An antibody Fv against a DinI family protein

We begin with an antibody Fv that rests its three heavy-chain binding loops and its third light-chain loop against a DinI family protein from Enterobacteriaceae. Everything said here about structures and binding outcomes comes from computed predictions, not from measurements.

The target sequence is: MIRIEILFDRQSTKNLKSGILQALQNEIEQRLKPHSPEIWLRIDQGSAPSVSVTGARNDKDKERIMSLLEEIWQDDSWLPAA

The starting design is: VH: QVQLQESGPGLVKPSETLSLTCTVSGFSIDFRLLHWVRQAPGKGLEWLGVILVYIFTKYNTPFTSRLTISVDTSKNQFSLKLSSVTAADTAVYYCARGRRKALDHWGQGTLVTVSS VL: EIVLTQSPDFQSVTPKEKVTITCRASQSIGSNLHWYQQKPDQSPKLLIKHASTLESGIPSRFSGSGSGTDFTLTINSLEAEDAATYYCQQTQNFITTFGQGTKLEIK

In silico complex, binder last:
């Protein structure tokens, strides 16, 4: 089972628009479902920013996951309309 | 409509810090790729760096020791600070939005002159 | 660092002619190459993204082609308003570079 944890710095993200983190969670889950039907995903605010991906079967699988995350960062379709 | 606009002092003394702000409207900067690019008079475009808000900042190699890109998400603004400037830093400075890897919207640019 | 080399640096051109500008990357960048137009005293404007995709609102006389290391911007019937400097940009990753520019002037 793939485990993804993304923590944002609580202080710098305290004024985030409601629903952005849920939209990010939904987008990551949608993009990963075809490749990893069972994932554990946590997106939250913490004392320090971090990104963690564990439980990948091999380095190639981990690289695929990281590539999908990079696509999400490049794509603005998951963000709420301005 | 998407708009970006640079602001800051047009004249900076050598050895001081150049400081500019980009004010963004028509979209939220949250989780956006936001770039700084400059152009010395009569020269080409030079990429300075990018911030992906909340995620990372990347700088062009010659500027890693002098450049800071930061954000004020409450004002929908991001900023550039370039320390220890010389006449070589005289340029028009642009902010730009990254979307699908390309820079699809640019500010109008602001000339910063480094002079005694 | 990925270096982009444009050719030519400068070209004086006649209206209604076909103009070709090239951009060569120092290593393969797939289709991660974008073209910008900059008219005097204006900000750059995105023309072509991902080597060949025309940006919305850009006239169809502009086109782009190529992949890997060799890319071409074409203006099929040059208009006087196309006098400008053109830049390619690579975005293989989040660190990007621009070509040195190609200046087109009208005869």
């Amino acid at each position: 089972m793939i485990r993804i944890e993304i923590l944002f710095d609580r202080q710098s993200t305290k004024n985030l628009k409601s629903g952005i983190l849920q939209a990010l969670q939904n987008e990551i889950e949608q993009r990963l479902k075809p490749h990893s039907p069972e994932i554990w995903l946590r997106i939250d605010q913490g004392s320090a920013p971090s990104v963690s991906v564990t439980g990948a079967r091999n380095d190639k699988d981990k690289e695929r996951i990281m590539s999908l995350l990079e696509e999400i960062w490049q794509d603005d379709s998951w963000l709420p309309a301005a | 409509q998407v708009q970006l606009q640079e602001s800051g002092p047009g004249l900076v003394k050598p050895s001081e810090t150049l400081s500019l702000t980009c004010t963004v409207s028509g979209f939220s900067i949250d989780f956006r790729l936001l770039h700084w690019v400059r152009q010395a008079p009569g020269k080409g475009l030079e990429w300075l760096g990018v911030i992906l808000v909340y995620i990372f900042t990347k700088y062009n190699t010659p500027f890693t020791s002098r450049l800071t890109i930061s954000v004020d998400t409450s004002k929908n603004q991001f900023s550039l600070k370039l320390s220890s400037v010389t006449a070589a830093d005289t340029a028009v400075y642009y902010c730009a939005r990254g979307r699908r890897k390309a820079l699809d919207h640019w500010g109008q640019g602001t000339l910063v002159t480094v002079s005694s | 660092e990925i270096v982009l080399t444009q050719s030519p640096d400068f070209q004086s051109v006649t209206p209604k002619e076909k103009v070709t500008i090239t951009c060569r990357a120092s290593q393969s960048i797939g289709s991660n190459l974008h073209w910008y137009q900059q008219k005097p005293d204006q900000s750059p404007k995105l023309l072509i993204k991902h080597a060949s995709t025309l940006e919305s609102g850009i006239p169809s006389r502009f086109s782009g082609s190529g992949s890997g290391t060799d890319f071409t911007l074409t203006i099929n019937s040059l208009e006087a308003e196309d006098a400008a400097t053109y830049y390619c940009q690579q975005t293989q990753n989040f660190i990007t570079t621009f070509g040195q520019g190609t200046k087109l002037e009208i005869k």

Numbering runs sequentially along each chain and follows no antibody scheme. Antibody residues carry the label heavy or light, and unlabelled residues belong to the target.

In CDR-H1, heavy Phe31 nestles among the target's hydrophobic Phe8, Leu16, Ile20, Leu21, Trp78 and Leu79. From CDR-H2, heavy Leu52, heavy Tyr54 and heavy Ile55 cover the surface around Phe8 and Trp73. The basic CDR-H3 loop faces Gln74, Asp75 and Asp76, while light Phe94 in CDR-L3 lies against the helix bearing Glu70. Each trial modifies the best design so far, which we call the parent.

Trial 1 changes heavy arginine 32 to isoleucine. The arginine lies against Leu79 and forms a salt bridge with Asp76. The variant scores level with the parent and is set aside. Isoleucine keeps the Leu79 contact but loses the bridge. Meanwhile, heavy Lys101 pairs with Glu71 and the backbone of heavy Arg100 hydrogen-bonds to Asp76, which may make up the difference.

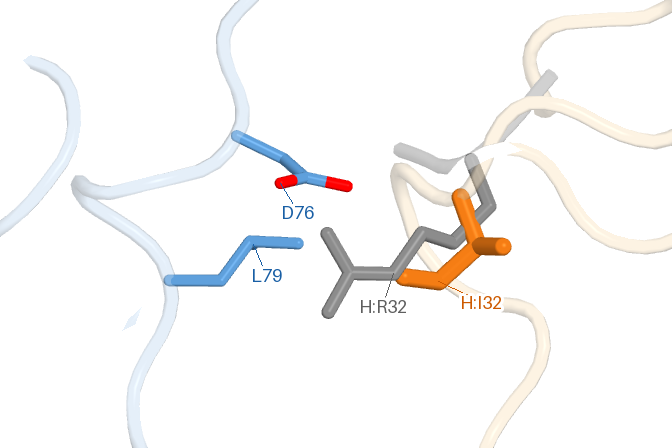
Heavy arginine 32 to isoleucine beside Asp76 and Leu79, with the old side chain gray, the new one orange and target residues blue. Throughout, dashed lines are the polar contacts of just the one model drawn; the text goes by what most predictions agree on, which may be fewer bonds.

Trial 2 combines heavy phenylalanine 31 to leucine with heavy arginine 99 to threonine. The phenylalanine occupies the hydrophobic cluster, and the arginine pairs with Asp76. Together the replacements are expected to hurt, and neither is kept. The variant cannot be placed reliably on the target. A less well filled cluster or a lost charge pair could each be responsible.

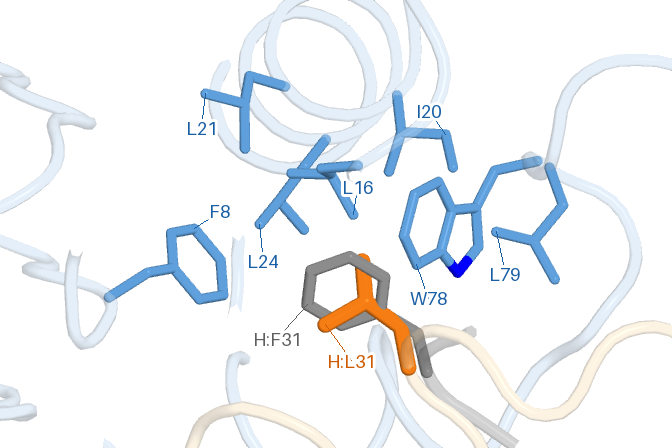
Heavy phenylalanine 31 to leucine among Phe8, Leu16, Ile20, Leu21, Leu24, Trp78 and Leu79.

In trial 3, we have heavy tyrosine 54 to histidine and light phenylalanine 94 to histidine. The tyrosine touches Phe8, Thr13 and Leu16, and the phenylalanine touches Glu70, Trp73 and Gln74. Predicted stability hardly moves, so the parent stays. Heavy His54 trades Leu16 for Ser12, while light His94 leaves Trp73 and hydrogen-bonds to Glu70 and Gln74. Polar gains may be balancing hydrophobic losses.

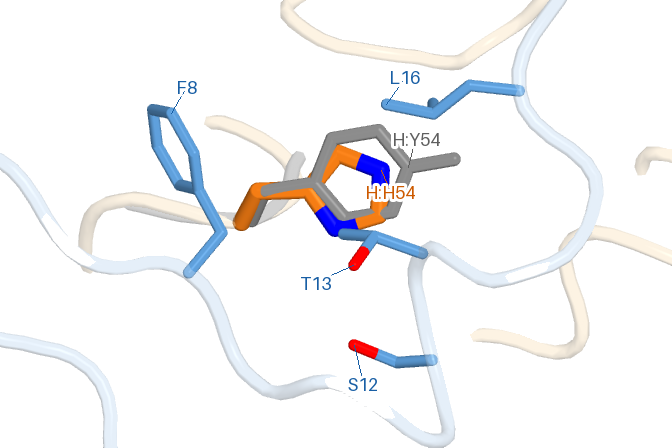
Heavy tyrosine 54 to histidine near Phe8, Ser12, Thr13 and Leu16.

Trial 4 takes heavy glycine 26 to serine, at a CDR-H1 position with no consistent target contact. It scores about the same as the parent and is not retained. Serine also stays clear of the target, which is probably why it matters so little.

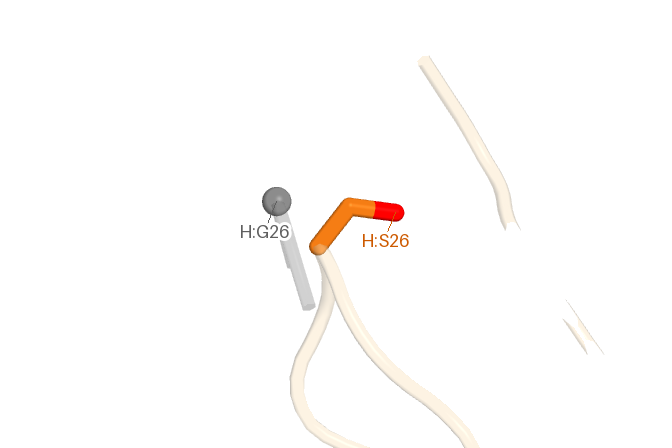
Heavy glycine 26 to serine, with no target residue close enough to show.

Trial 5 pairs heavy tyrosine 54 to phenylalanine with heavy lysine 101 to glycine. The tyrosine covers Phe8, Thr13 and Leu16, while the lysine rests on Gln74 and hydrogen-bonds to it through the backbone. This combination is predicted to destabilize the complex and is dropped. No dependable arrangement emerges. Since phenylalanine keeps the ring, we might suspect the glycine, which removes a charge and can loosen a loop, but neither change is tested alone.

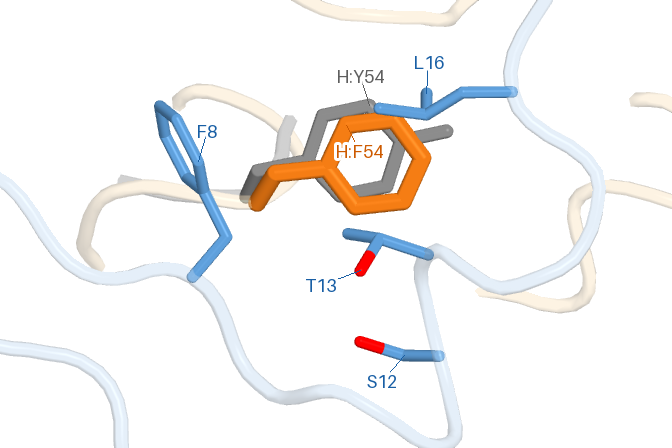
Heavy tyrosine 54 to phenylalanine beside Phe8, Ser12, Thr13 and Leu16.

Trial 6 changes heavy tyrosine 54 to glycine, removing the ring that meets Phe8, Thr13 and Leu16. The replacement is expected neither to help nor to hurt, and tyrosine stays. Glycine makes a main-chain hydrogen bond with Asp9. Heavy Asp30 loses Leu16, but heavy Lys101 gains a salt bridge to Glu71 and a main-chain bond with Gln74. In this parent, the new polar links seem to compensate for the ring.

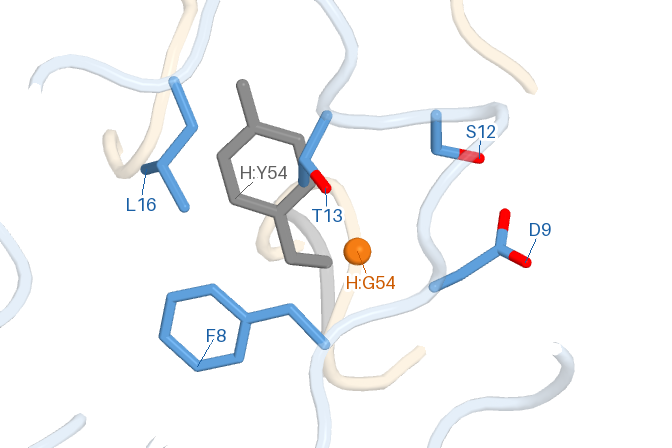
Heavy tyrosine 54 to glycine with Phe8, Asp9, Ser12, Thr13 and Leu16.

Trial 7 turns heavy phenylalanine 56 to glutamine. This CDR-H2 ring has no lasting contact with the target. The variant scores above the parent and takes its place. Glutamine only grazes Glu70, so the contacts explain little, though a polar amide plausibly suits the neighborhood of a carboxylate better than an unengaged hydrophobic ring does.

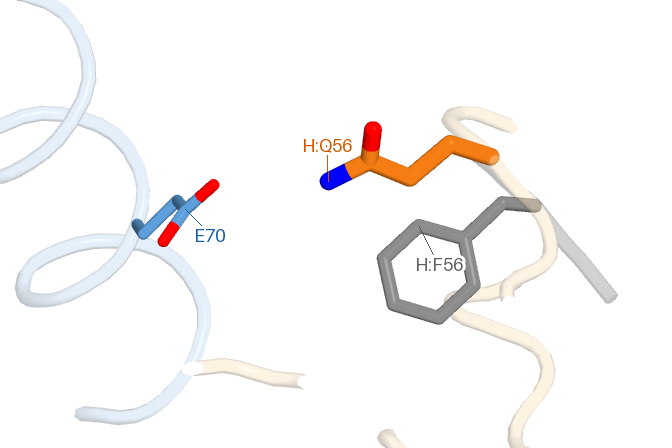
Heavy phenylalanine 56 to glutamine near Glu70.

With heavy Gln56 carried forward, trial 8 changes heavy arginine 99 to serine, where the arginine forms a salt bridge with Asp76. The result is roughly a tie, and arginine remains. Serine hydrogen-bonds to the same aspartate, suggesting that a well-placed hydroxyl can stand in for the charge.

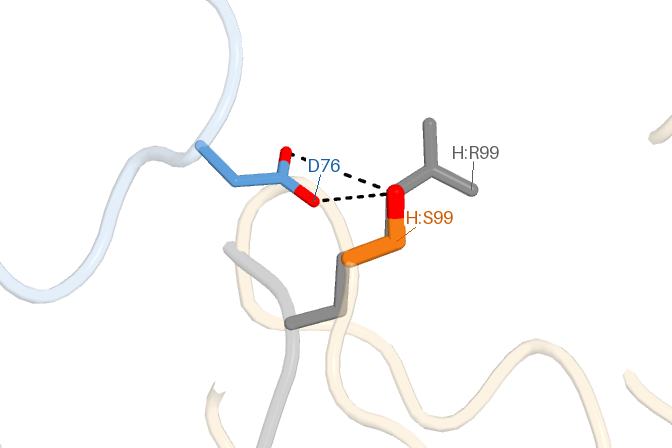
Heavy arginine 99 to serine beside Asp76.

Trial 9 takes heavy arginine 32 to tryptophan. The arginine still pairs with Asp76 and leans on Leu79. This replacement is expected to hurt and is discarded. Tryptophan finds no steady partner, and both heavy Asp30 and heavy Tyr54 lose Leu16, the tyrosine picking up Pro49. Because isoleucine is tolerated here in trial 1, the likely trouble is the bulky ring and the lost packing, more than the missing charge.

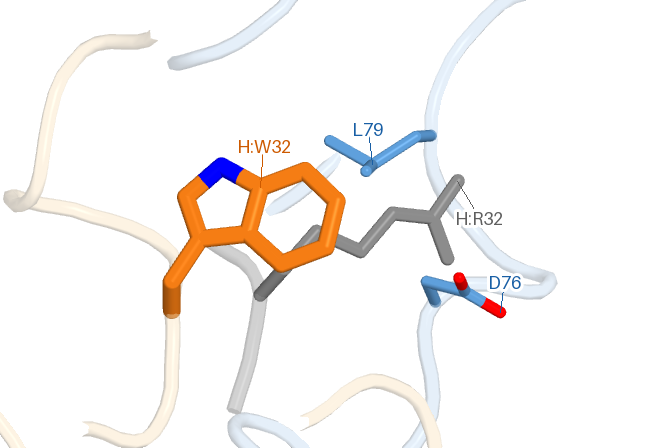
Heavy arginine 32 to tryptophan with Asp76 and Leu79.

Trial 10 changes light phenylalanine 94 to threonine. In this parent, the ring lies against Glu70 and Gln74. The replacement is predicted to stabilize the complex, and it joins heavy Gln56 in the new parent. Threonine hydrogen-bonds to Glu70, and a small hydroxyl group is probably a better partner for that carboxylate than a phenyl ring. Histidine also bonds there in trial 3, but the accompanying replacement obscures its effect.

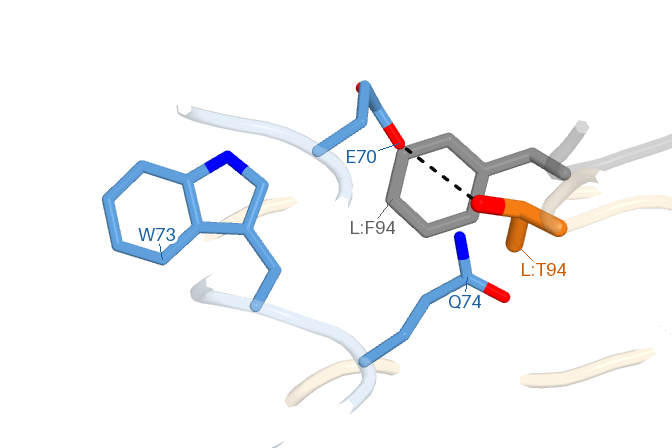
Light phenylalanine 94 to threonine against Glu70, Trp73 and Gln74.

Trial 11 brings together heavy arginine 32 to glutamine and heavy glutamine 56 to leucine. The arginine contacts Asp76, Leu79 and the backbone of Pro80, and heavy Gln56 now hydrogen-bonds to Glu70. The variant scores far below the parent and goes no further. Heavy Gln32 merely brushes Leu79, and heavy Leu56 scarcely reaches Trp73. Losing polar links in both loops probably accounts for the drop, though we cannot divide the blame.

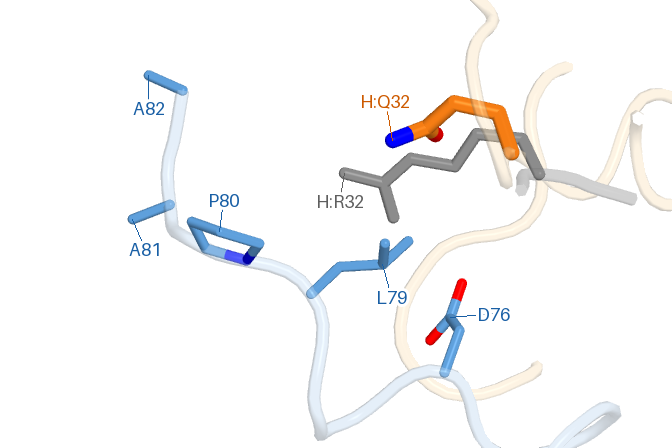
Heavy arginine 32 to glutamine near Asp76, Leu79, Pro80, Ala81 and Ala82.

Trial 12 is heavy arginine 100 to lysine. The arginine lies along Asp75 and Ser77, with a salt bridge to Asp75 and a hydrogen bond from its backbone to Asp76. Lysine is expected to hurt, so the parent stands. Only the backbone bond survives. Positive charge alone seems insufficient here, perhaps because arginine's broad, flat guanidinium group offers reach and packing that lysine lacks.

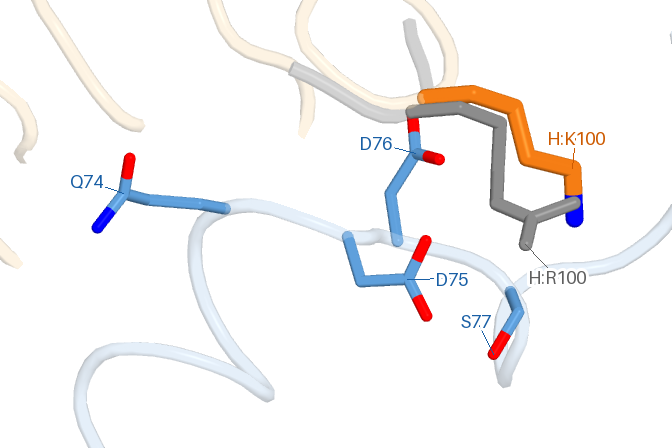
Heavy arginine 100 to lysine alongside Gln74, Asp75, Asp76 and Ser77.

Next door, trial 13 changes heavy arginine 99 to glutamine, again at the salt bridge with Asp76. The prediction is a destabilized complex, and arginine is kept. Glutamine makes only glancing contact with the aspartate. Set beside the serine variant, albeit in an earlier parent, this suggests that the position needs a definite polar interaction, charged or otherwise.

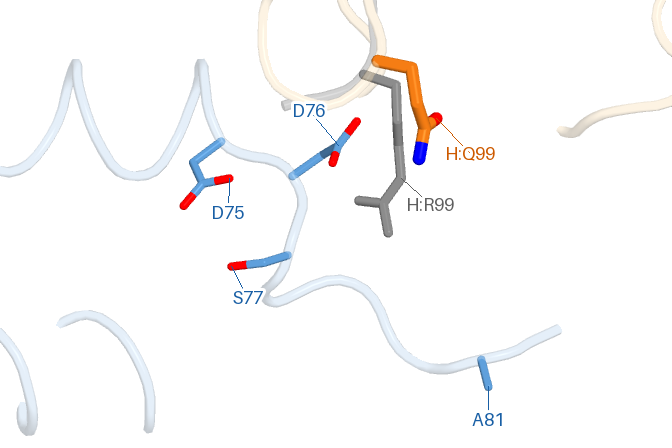
Heavy arginine 99 to glutamine near Asp75, Asp76, Ser77 and Ala81.

Trial 14 combines heavy leucine 52 to valine with heavy lysine 101 to arginine. The leucine touches Trp73, while the lysine pairs with Glu71 and rests on Gln74. The combination is expected to help, and both replacements enter the parent. Valine nearly loses touch with Trp73. Heavy Arg101 stays on Gln74 and takes over the Asp75 salt bridge from heavy Arg100, and light Thr94 gains a backbone hydrogen bond to Gln74. This rearranged polar network is a plausible cause, but neither replacement can be credited alone.

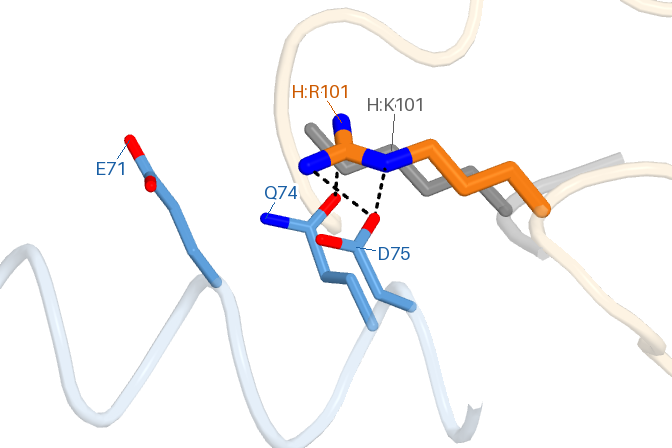
Heavy lysine 101 to arginine with Glu71, Gln74 and Asp75.

Trial 15 changes heavy phenylalanine 31 to glutamate and heavy tyrosine 54 to asparagine. The first ring sits in the hydrophobic cluster, and the second spans Phe8, Ser12, Thr13 and Leu16. The pair is predicted to destabilize the complex severely and is rejected. There is no trustworthy placement from which to read new contacts. Putting a carboxylate among hydrophobic side chains is likely to be costly, and losing the tyrosine ring may add to that.

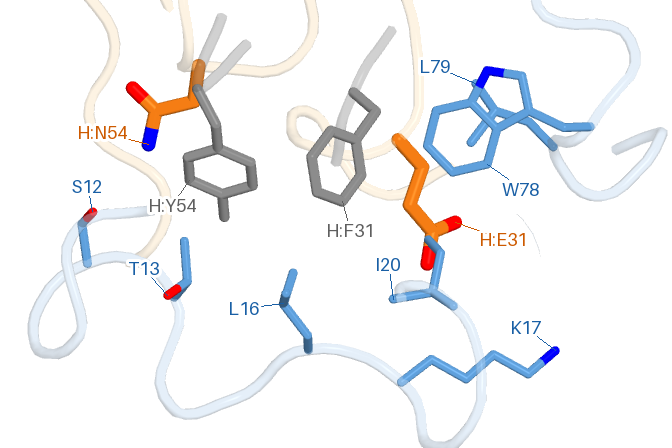
Heavy phenylalanine 31 to glutamate and heavy tyrosine 54 to asparagine, laid onto the parent's pose near Ser12, Thr13, Leu16, Ile20, Trp78 and Leu79.

Trial 16 repeats heavy tyrosine 54 to glycine in the current parent, where the ring meets Phe8, Ser12, Thr13 and Leu16. It scores below the parent, so tyrosine stays. Glycine again bonds to the Asp9 backbone. Heavy Phe27 reaches Ala82, heavy Leu33 reaches Trp73 and heavy Asp30 bonds to the Leu16 backbone, but light Thr94 loses its backbone bond to Gln74. The gains that heavy Lys101 makes in trial 6 do not recur, which may be why the same replacement is neutral there and costly here.

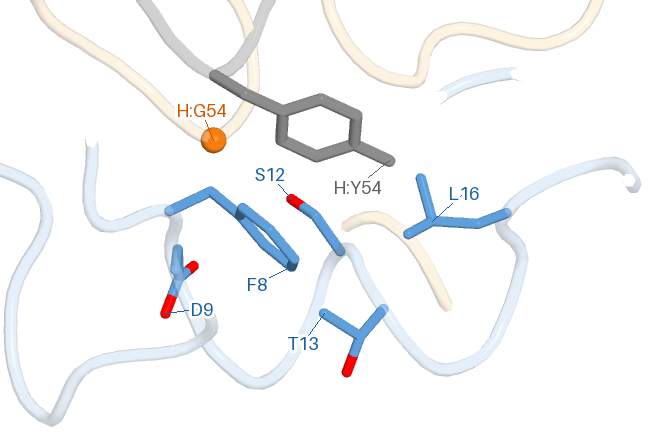
Heavy tyrosine 54 to glycine beside Phe8, Asp9, Ser12, Thr13 and Leu16.

Trial 17 takes heavy aspartate 30 to leucine, at a position resting on Leu16. This is expected to hurt considerably, and aspartate is retained. Leucine still touches Leu16, but heavy Phe31 loses Leu21, heavy Tyr54 loses Leu16 and heavy Arg99 loses Ala81. New contacts appear from heavy Tyr54 to Ser12 and Pro49, and from heavy Lys58 to Glu70. The local contact does not explain so large a drop, and the scattered changes suggest that the antibody settles differently on the target.

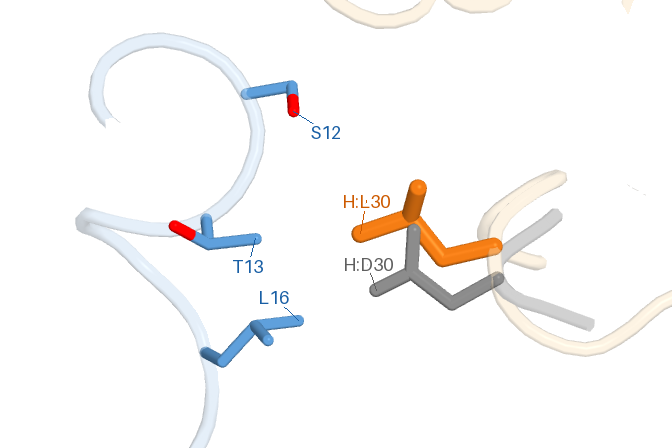
Heavy aspartate 30 to leucine near Ser12, Thr13 and Leu16, with the parent laid onto the variant's pose.

Trial 18 changes heavy arginine 101 to leucine. The arginine lies on Gln74 and forms the salt bridge with Asp75. The variant scores far below the parent and is not kept. Leucine only skims Gln74 and cannot pair with the aspartate. Heavy Arg32, heavy Arg99 and heavy Arg100 also lose their respective links to Pro80, Ala81 and Asp76. Although heavy Arg100 picks up contact with Asp75 and light Thr94 adds a bond to Gln74, the replaced arginine appears to steady this whole polar region.

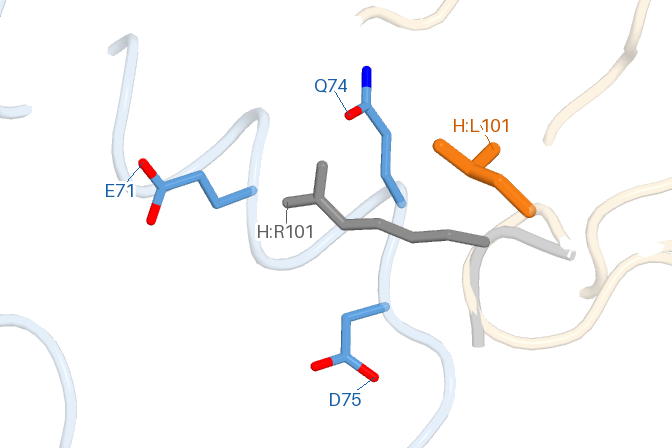
Heavy arginine 101 to leucine beside Glu71, Gln74 and Asp75.

The best design overall is therefore the one from trial 14, carrying heavy Val52, heavy Gln56, heavy Arg101 and light Thr94. It scores far above the starting design, and its interface is predicted with moderate confidence.

Its sequence is: VH: QVQLQESGPGLVKPSETLSLTCTVSGFSIDFRLLHWVRQAPGKGLEWLGVIVVYIQTKYNTPFTSRLTISVDTSKNQFSLKLSSVTAADTAVYYCARGRRRALDHWGQGTLVTVSS VL: EIVLTQSPDFQSVTPKEKVTITCRASQSIGSNLHWYQQKPDQSPKLLIKHASTLESGIPSRFSGSGSGTDFTLTINSLEAEDAATYYCQQTQNTITTFGQGTKLEIK

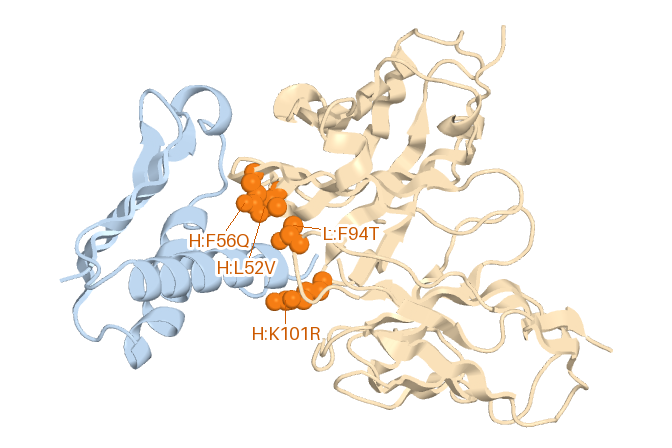
The whole final complex, with the target pale blue, the antibody pale orange and the side chains that differ from the start as orange spheres.

So what does this target want from a binder? On its hydrophobic side, the predictions favor phenylalanine at heavy 31, set among Phe8, Leu16, Ile20, Leu21, Trp78 and Leu79, although this position is only ever changed together with another. Beside it they favor tyrosine at heavy 54, whose importance depends on the parent, and aspartate over leucine at heavy 30. Heavy Ile55, which is never varied, covers Phe8 and Trp73.

Along the acidic stretch and the tail beyond it, they favor arginines, with heavy 101 pairing with Asp75, heavy 100 lying along Asp76 and Ser77, heavy 99 reaching Ala81, and heavy 32 meeting Leu79 and Pro80. Earlier parents tolerate serine at heavy 99 and isoleucine at heavy 32, each of which keeps a target contact. Facing Glu70, the preference is for neutral hydrogen-bond donors, glutamine at heavy 56 and threonine at light 94. The predictions argue against phenyl rings beside that glutamate, tryptophan at heavy 32, glutamine at heavy 99, lysine at heavy 100, leucine at heavy 101 and, most likely, a charge inside the hydrophobic cluster.